# Side-chain preferences of a minibinder against a DeoR family regulator

The target is a DeoR family transcriptional regulator from Eubacteriales, and the sequence shown may be a single domain of the protein. The binding site spans the end of a helix, several strand segments and the nearby loops. The binder is a 71-residue miniprotein that meets this surface with two helices.

Target sequence: MEVEFLTADTNLPPCLPLPWAMLGLPVSSTAKVMYARLLDAALAAGAEDANGIIFTRCPIVELAGALGRSAMTVKRALRELEDAGLLLRVRQGFGEPNKIYVLIPRDAQKQDCRQAAGPV

Starting binder sequence: SAEEVLKLIKQFSEFLINKIEELGDDMKEIAKKNGAAGDQSKKNKDAAREALQALMPAYQKLVDMYLALSQ

In silico complex, binder last:
Amino acid sequence: MEVEFLTADTNLPPCLPLPWAMLGLPVSSTAKVMYARLLDAALAAGAEDANGIIFTRCPIVELAGALGRSAMTVKRALRELEDAGLLLRVRQGFGEPNKIYVLIPRDAQKQDCRQAAGPV
Amino acid sequence: SAEEVLKLIKQFSEFLINKIEELGDDMKEIAKKNGAAGDQSKKNKDAAREALQALMPAYQKLVDMYLALSQ
């Protein structure tokens, strides 16, 4: 892996979106990174259900590969996110990946994640 | 207790999932009878989405309560 200094001319590599509200939540760091991965998948290639709600399908094995973690760790992270009300999983039956509805945390003090990066 | 609130969150999550499926089934039936394209199918889909979003404030209150009790 090659690294470089950040300058005004640096183009960032592709990034995962992580809402600021996630940073303070009492879920594991793996759960936070996994949430960002799921949100990115929903925004990039998510489908709409019959009601027009965006969902994504992510098998456990693909999430484990993407995060470099075990399937058990991914399952625990999914449970953490469900318990914190950050996703809903709908089971689809034989051999089908679950539909995952990623829920958006709102912070009353921040309405746009890009605005939170400005200097004070 | 935090455990009691978490139980309510799980019950509400099941309710949300059932509602998504029920409204989705209604949208599929409307599309079969009236065709998938057209203004009526879009209006019904918008109304279903709005109905689901209207449940989020109550869900969020439970989540906020759980997080406050878990600290």

All structures and outcomes here are computed, and none has been checked by experiment. Each design is made from the baseline, meaning the best design so far, and is compared with it.

## Both helices, from target Pro26 to the Asn51 turn

Design 1, Leu67Trp, ranks about level with the starting baseline. Near the end of binder helix 2, Leu67 rests against target Pro26. The larger tryptophan keeps that contact and also reaches target Val27 and Ala84. There appears to be room for an aromatic ring, but the extra coverage brings no clear advantage, and leucine stays.

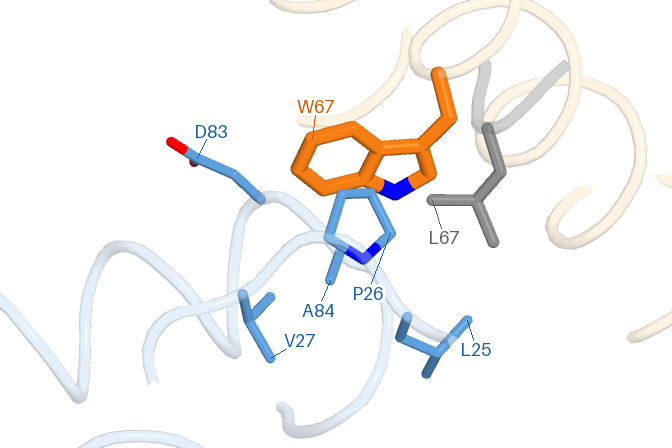
Leu67Trp beside target Leu25, Pro26, Val27, Asp83 and Ala84, with the old side chain in gray, the new one in orange and target residues in blue. Here and below, any dashes link polar atoms that lie close in one sampled model; the description keeps to bonds found in a majority of the models.

Design 2, Ser13Ile/Lys45Asn, is a far poorer predicted binder. In the baseline, Ser13 on helix 1 grazes target Leu88, and Lys45 on helix 2 lies against the target's turn at Asn51 and Gly52. The variant cannot be placed reliably, so its contacts are unknown. A branched isoleucine might crowd the target, or asparagine might be too short to replace lysine, but the effects cannot be separated.

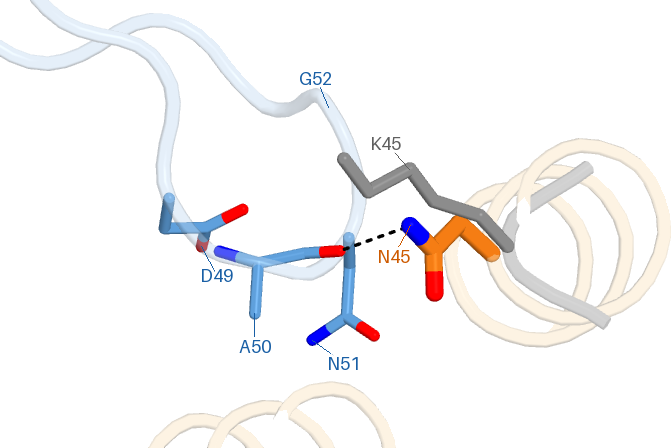
Lys45Asn with target Asp49, Ala50, Asn51 and Gly52.

Ile9Asn/Gly24Thr, design 3, scores far below the baseline. Both positions are on helix 1, where Ile9 only brushes target Asp83 and Gly24 makes a backbone hydrogen bond to target Asn51. No dependable model of the new complex emerges. Threonine may obstruct the close approach that glycine allows, while replacing isoleucine with polar asparagine could weaken the binder's own fold.

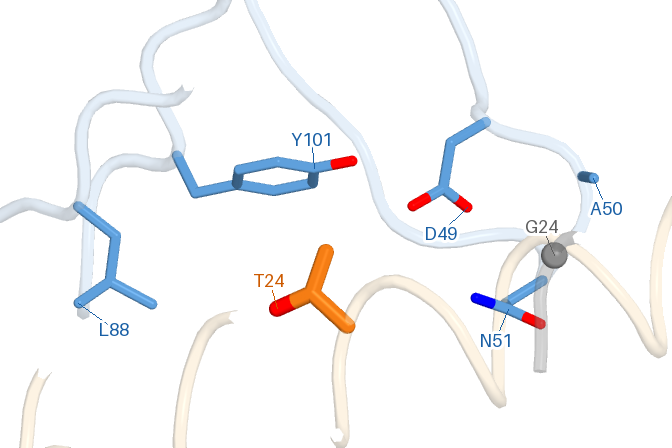
Gly24Thr, with the variant laid onto the earlier design's pose, near target Asp49, Ala50, Asn51, Leu88 and Tyr101.

Design 4 carries Ala48Asn and ranks higher than the baseline. Alanine at this helix 2 position simply touches target Asn51, whereas asparagine keeps the contact and adds a hydrogen bond. An amide can both donate and accept hydrogen bonds, which probably makes it a good partner for the target's asparagine. Elsewhere, binder Arg49 gains a hydrogen bond to the backbone of target Asn51 and binder Tyr66 meets target Asp83, while binder Leu52 leaves target Asn51 and Ile53. This design becomes the baseline.

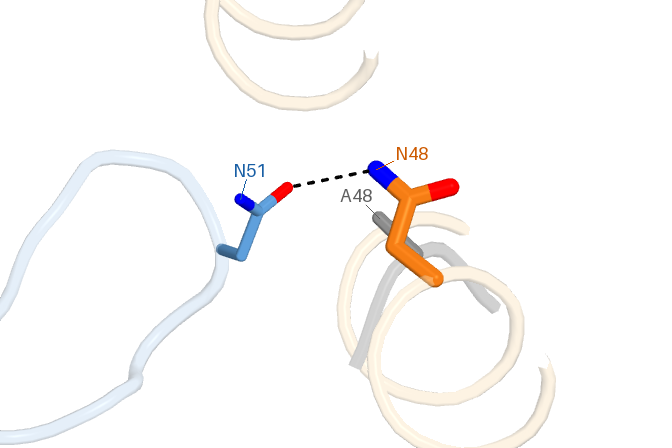
Ala48Asn beside target Asn51.

In design 5, Val63Glu is predicted to be strongly deleterious. Val63 on binder helix 2 sits against Ala84, at the end of the target's helix. With glutamate, the binder has no well-defined placement. A likely reason is that a longer, charged side chain fits badly in a close nonpolar contact, where it would have to shed water without gaining a partner.

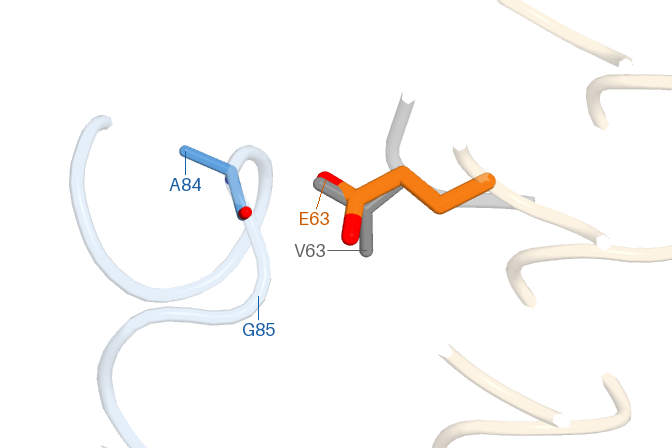
Val63Glu with target Ala84 and Gly85.

Design 6, Ser13Leu/Lys45Thr, ranks far lower than the baseline. It replaces the serine that skims target Leu88 and the lysine that lies on target Asn51, and the resulting complex is too uncertain to read. As in design 2, a hydrophobic residue at binder position 13 comes with a short polar one at 45, so either could be responsible.

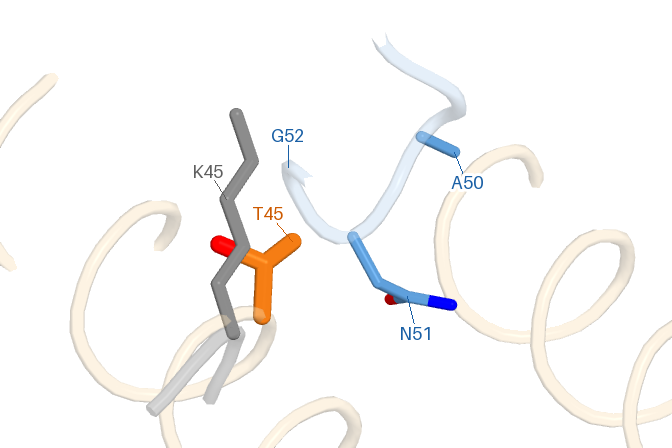
Lys45Thr with target Ala50, Asn51 and Gly52.

Gly24Lys/Arg49Lys, in design 7, is expected to reduce affinity. Binder Arg49 touches target Asn51 and Ile53 and hydrogen-bonds to the Asn51 backbone. Lysine there touches target Gly52 and Ile53 but lacks the bond. On helix 1, where glycine made only glancing contact, Lys24 reaches target Asp49 and Ala50 but comes close to the like charge of target Lys99. Binder Lys28 and Tyr66 also lose their contacts. The missing bond and the repulsion are both plausible costs, and a new salt bridge from binder Lys45 to target Glu48 does not rescue the design.

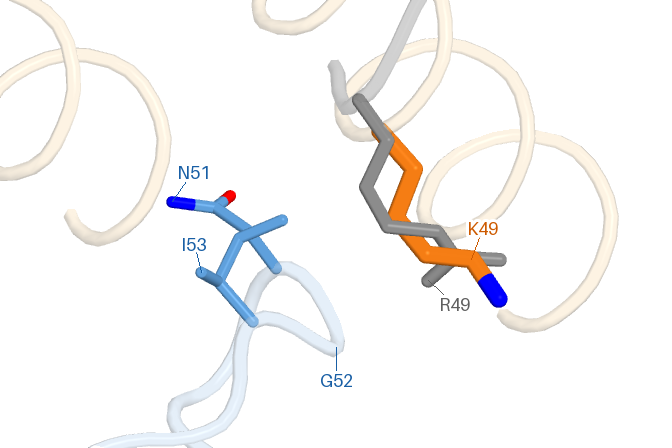
Arg49Lys with target Asn51, Gly52 and Ile53.

## Target Ala50, the Leu88 strand and outlying binder positions

Design 8, Met27Gln/Asp46Lys, is a better predicted binder, and both substitutions enter the baseline. Gln27 on helix 1 leans on target Ala50 just as methionine does, and position 46 on helix 2 has no lasting contact with the target in either form. The contacts therefore do not explain the gain. A more polar residue at 27 or a more positive binder surface might help, but neither is tested alone.

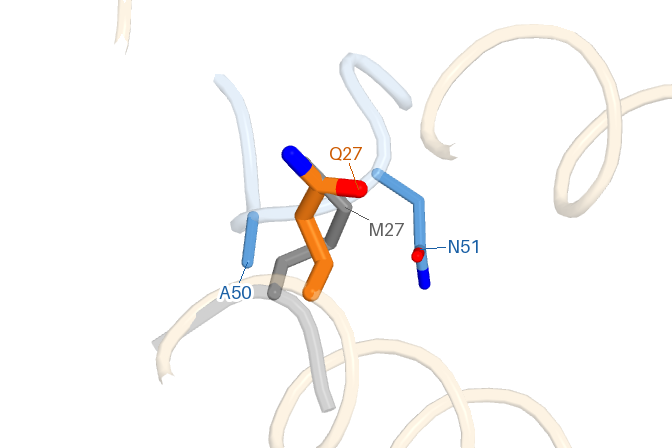
Met27Gln beside target Ala50 and Asn51.

With Ile17Glu, design 9 scores below the new baseline. Ile17 on helix 1 covers Leu88 and Val90 on a target strand. Glutamate still touches both and adds target Arg89, though without a salt bridge. Binder Glu21 also reaches target Val90, while binder Tyr66 loses target Asp83. The strand's hydrophobic side chains probably prefer isoleucine to a carboxylate, even one that touches more of the target.

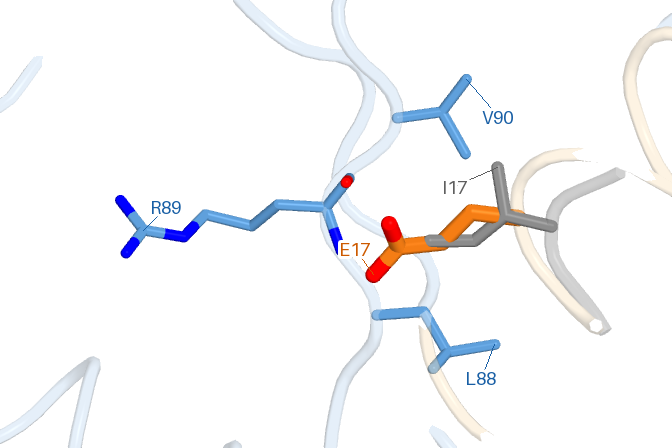
Ile17Glu with target Leu88, Arg89 and Val90.

Design 10, Ala51Ile, is predicted to be neutral. Neither side chain at this helix 2 position makes sustained contact with the target, so the added bulk presumably has nothing to bury there. The substitution is not kept.

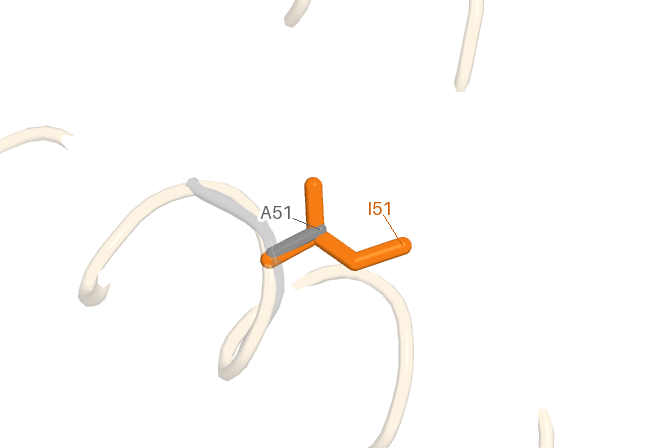
Ala51Ile on the binder, with no target residue close enough to be drawn.

Design 11 combines Gln27His/Gln71Leu and ranks lower than the baseline. Histidine preserves the contact with target Ala50, and binder Gly24 regains its backbone hydrogen bond to target Asn51. At the binder's C-terminus, Gln71 touches target Pro26, whereas leucine makes no persistent contact. That loss may account for the decline, although a cost from histidine cannot be excluded.

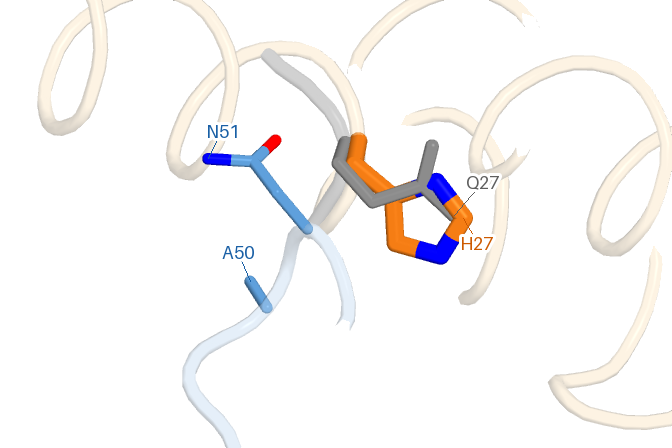
Gln27His beside target Ala50 and Asn51.

## Around target Glu48, Pro26 and Ala84

Lys45Ile/Leu67Lys makes design 12 a much poorer predicted binder. Unlike the lysine that lies along target Asn51, Ile45 only skims that residue and target Ala50. Lys67 gives up target Pro26 for the target's Gly24 and Leu25. Binder Arg49 no longer nestles against target Asn51 and binder Tyr66 leaves target Asp83, although binder Leu52 and Tyr59 gain contacts. Helix 2 seems to be disturbed at two distant points, and either substitution could contribute.

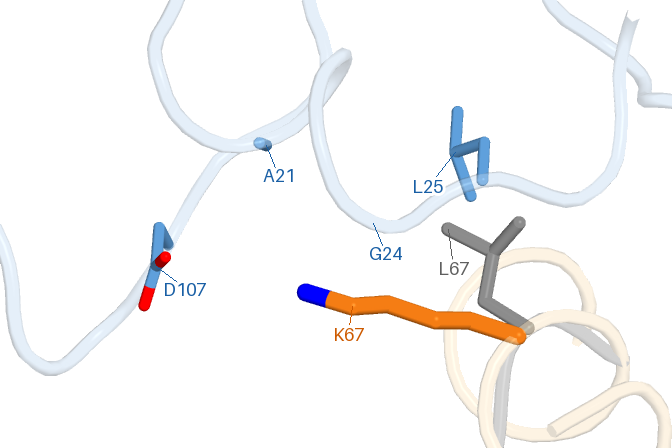
Leu67Lys, with the old binder laid onto the new pose, near target Ala21, Gly24, Leu25 and Asp107.

Lys45Glu alone, design 13, is expected to reduce affinity. Glutamate retains the contact with target Asn51 and adds Gly52, but it places a negative charge near target Glu48. Repulsion is the likely cost, and contacts gained by binder Gly24, Arg49 and Tyr59 do not offset it. The asparagine, threonine and isoleucine variants also remove the positive charge here, which is consistent with a preference for lysine, though each has a second substitution.

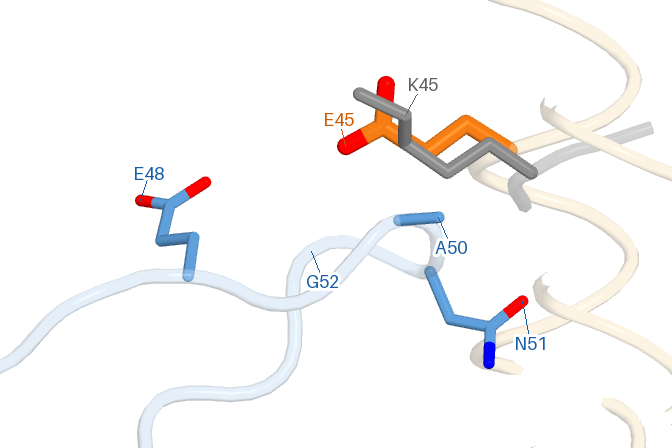
Lys45Glu with target Glu48, Ala50, Asn51 and Gly52.

Design 14, Leu6Lys/Leu67Phe, scores about the same as the baseline. On helix 1, Lys6 keeps leucine's contact with target Asp83 and adds a salt bridge to it. Phe67 spreads from target Pro26 onto Leu25 and Ala84. Exposed salt bridges often yield little because water competes for both charges, and the aromatic ring recalls the neutral tryptophan of design 1. Neither substitution is carried forward.

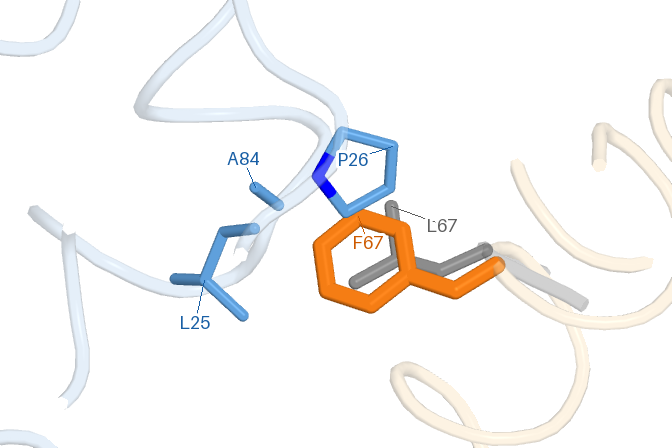
Leu67Phe with target Leu25, Pro26 and Ala84.

In design 15, Leu16Arg/Val63Leu is predicted to be highly deleterious. The baseline sets Leu16 of helix 1 against target Leu88 and Val63 of helix 2 against target Ala84. The variant has no trustworthy bound arrangement. Arginine would bring charge into a hydrophobic contact, and leucine may be too large for valine's space. Either could be enough.

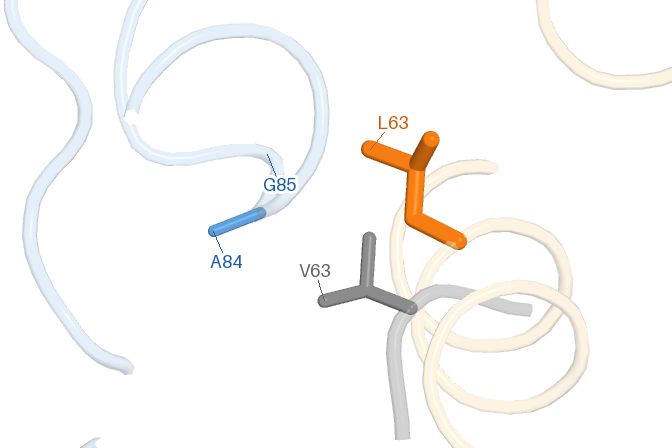
Val63Leu with target Ala84 and Gly85.

## Target Ile53 and the helix end at Glu82 and Asp83

Design 16, Arg49Leu/Tyr66Arg, ranks on a par with the baseline and is not adopted. Leu49 stays on target Ile53 but loses the arginine's contact and hydrogen bond with target Asn51. Farther along helix 2, Arg66 replaces the tyrosine's packing against target Asp83 with a hydrogen bond to that residue's backbone. Binder Lys45 also gains a salt bridge to target Glu48, and binder Leu52 meets target Asn51. Gains and losses may roughly cancel.

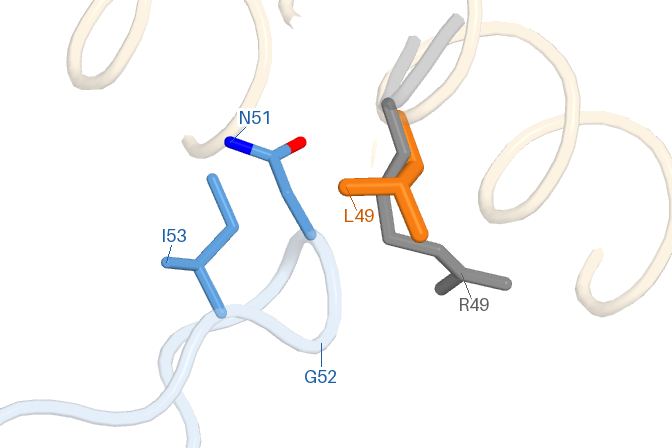
Arg49Leu with target Asn51, Gly52 and Ile53.

Design 17, Tyr66Gln, is a poorer predicted binder than the baseline. The tyrosine rests on target Asp83, while glutamine finds no stable partner on the target. Binder Tyr59 picks up target Leu103, but this apparently does not make up for the loss.

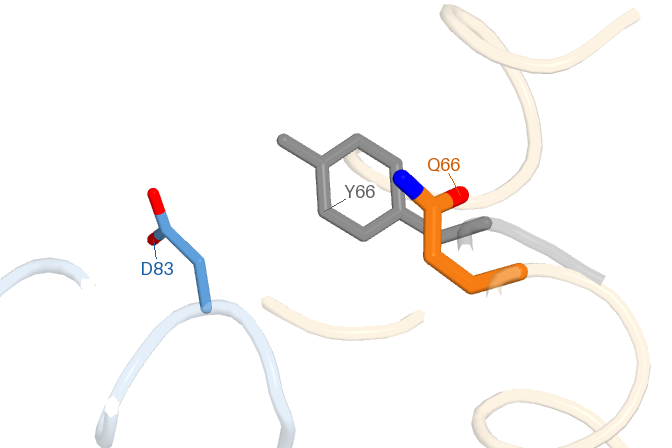
Tyr66Gln beside target Asp83.

Tyr66Ile, design 18, scores below the baseline. Isoleucine is hydrophobic but shorter than tyrosine, and it scarcely reaches target Asp83. Together with the glutamine and arginine variants, this suggests that binder position 66 needs to engage that aspartate, and that hydrophobicity alone is not enough.

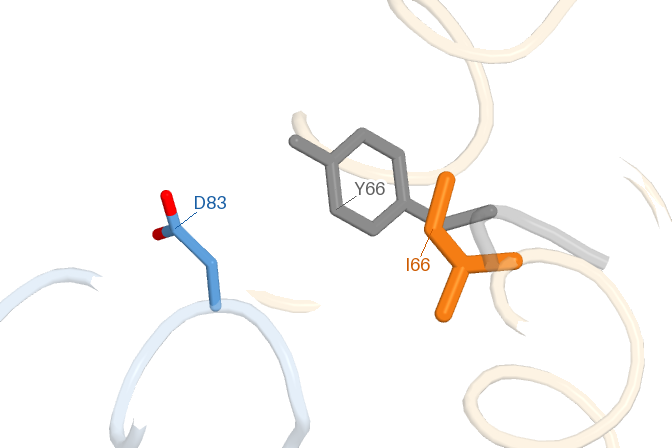
Tyr66Ile beside target Asp83.

Design 19, Ser13Gln, is expected to enhance affinity and becomes the baseline. Where serine makes only slight contact with target Leu88, glutamine settles against it and hydrogen-bonds to the backbone of target Glu82. Binder Lys10 gains a salt bridge to the same glutamate, and binder Tyr59 adds a hydrogen bond to the backbone of target Gly85 and a contact with target Leu103. Glutamine probably suits this spot because its methylene groups can cover the leucine while its amide reaches the backbone. The isoleucine and leucine tried here cannot make that side-chain bond, although both came with a substitution at Lys45.

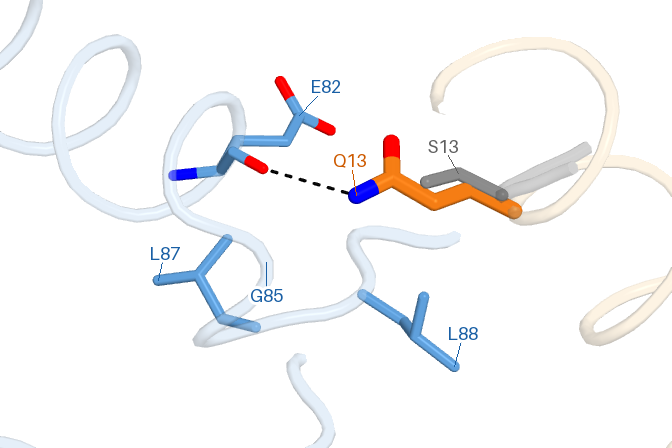
Ser13Gln with target Glu82, Gly85, Leu87 and Leu88.

## The whole interface

The best design overall is design 19, which carries Ser13Gln/Met27Gln/Asp46Lys/Ala48Asn relative to the start. It ranks far higher than the starting binder, and its interface is predicted with confidence.

Final binder sequence: SAEEVLKLIKQFQEFLINKIEELGDDQKEIAKKNGAAGDQSKKNKKANREALQALMPAYQKLVDMYLALSQ

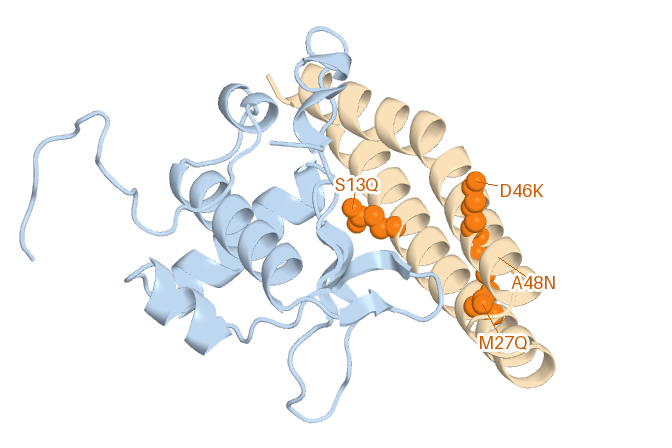
The whole final complex, with the target in pale blue, the binder in pale orange and the side chains that differ from the start as orange spheres.

The predictions favor a binder that combines well-placed hydrogen bonds with hydrophobic cover for the target's strand. The clearest support is for amides at binder positions 48 and 13, each beneficial as a single substitution: asparagine facing target Asn51, and glutamine reaching the backbone of target Glu82. Binder Ile20, Gln27, Lys28, Lys45 and Arg49 gather around the target's turn, with lysine preferred at 45. Gln27 and Lys46 are supported only as a pair.

Binder Leu16 and Ile17 cover the strand at target Leu88 and Val90 and appear best kept hydrophobic. Around the end of the target's helix, binder Lys10 pairs with target Glu82 and Asp83, and binder Tyr59 bonds to the backbone of target Gly85. Here the models favor a compact valine at binder position 63 and a side chain at 66 that reaches target Asp83, such as tyrosine. Leucine is sufficient at 67, where aromatic rings are tolerated without clear benefit.

The predictions argue against glutamate at binder positions 17, 45 and especially 63, and against glutamine or isoleucine at 66. With less certainty, because the evidence comes from paired substitutions, they also disfavor larger residues in place of binder Gly24, branched hydrophobic residues at 13, and positive charge at 16 or 67.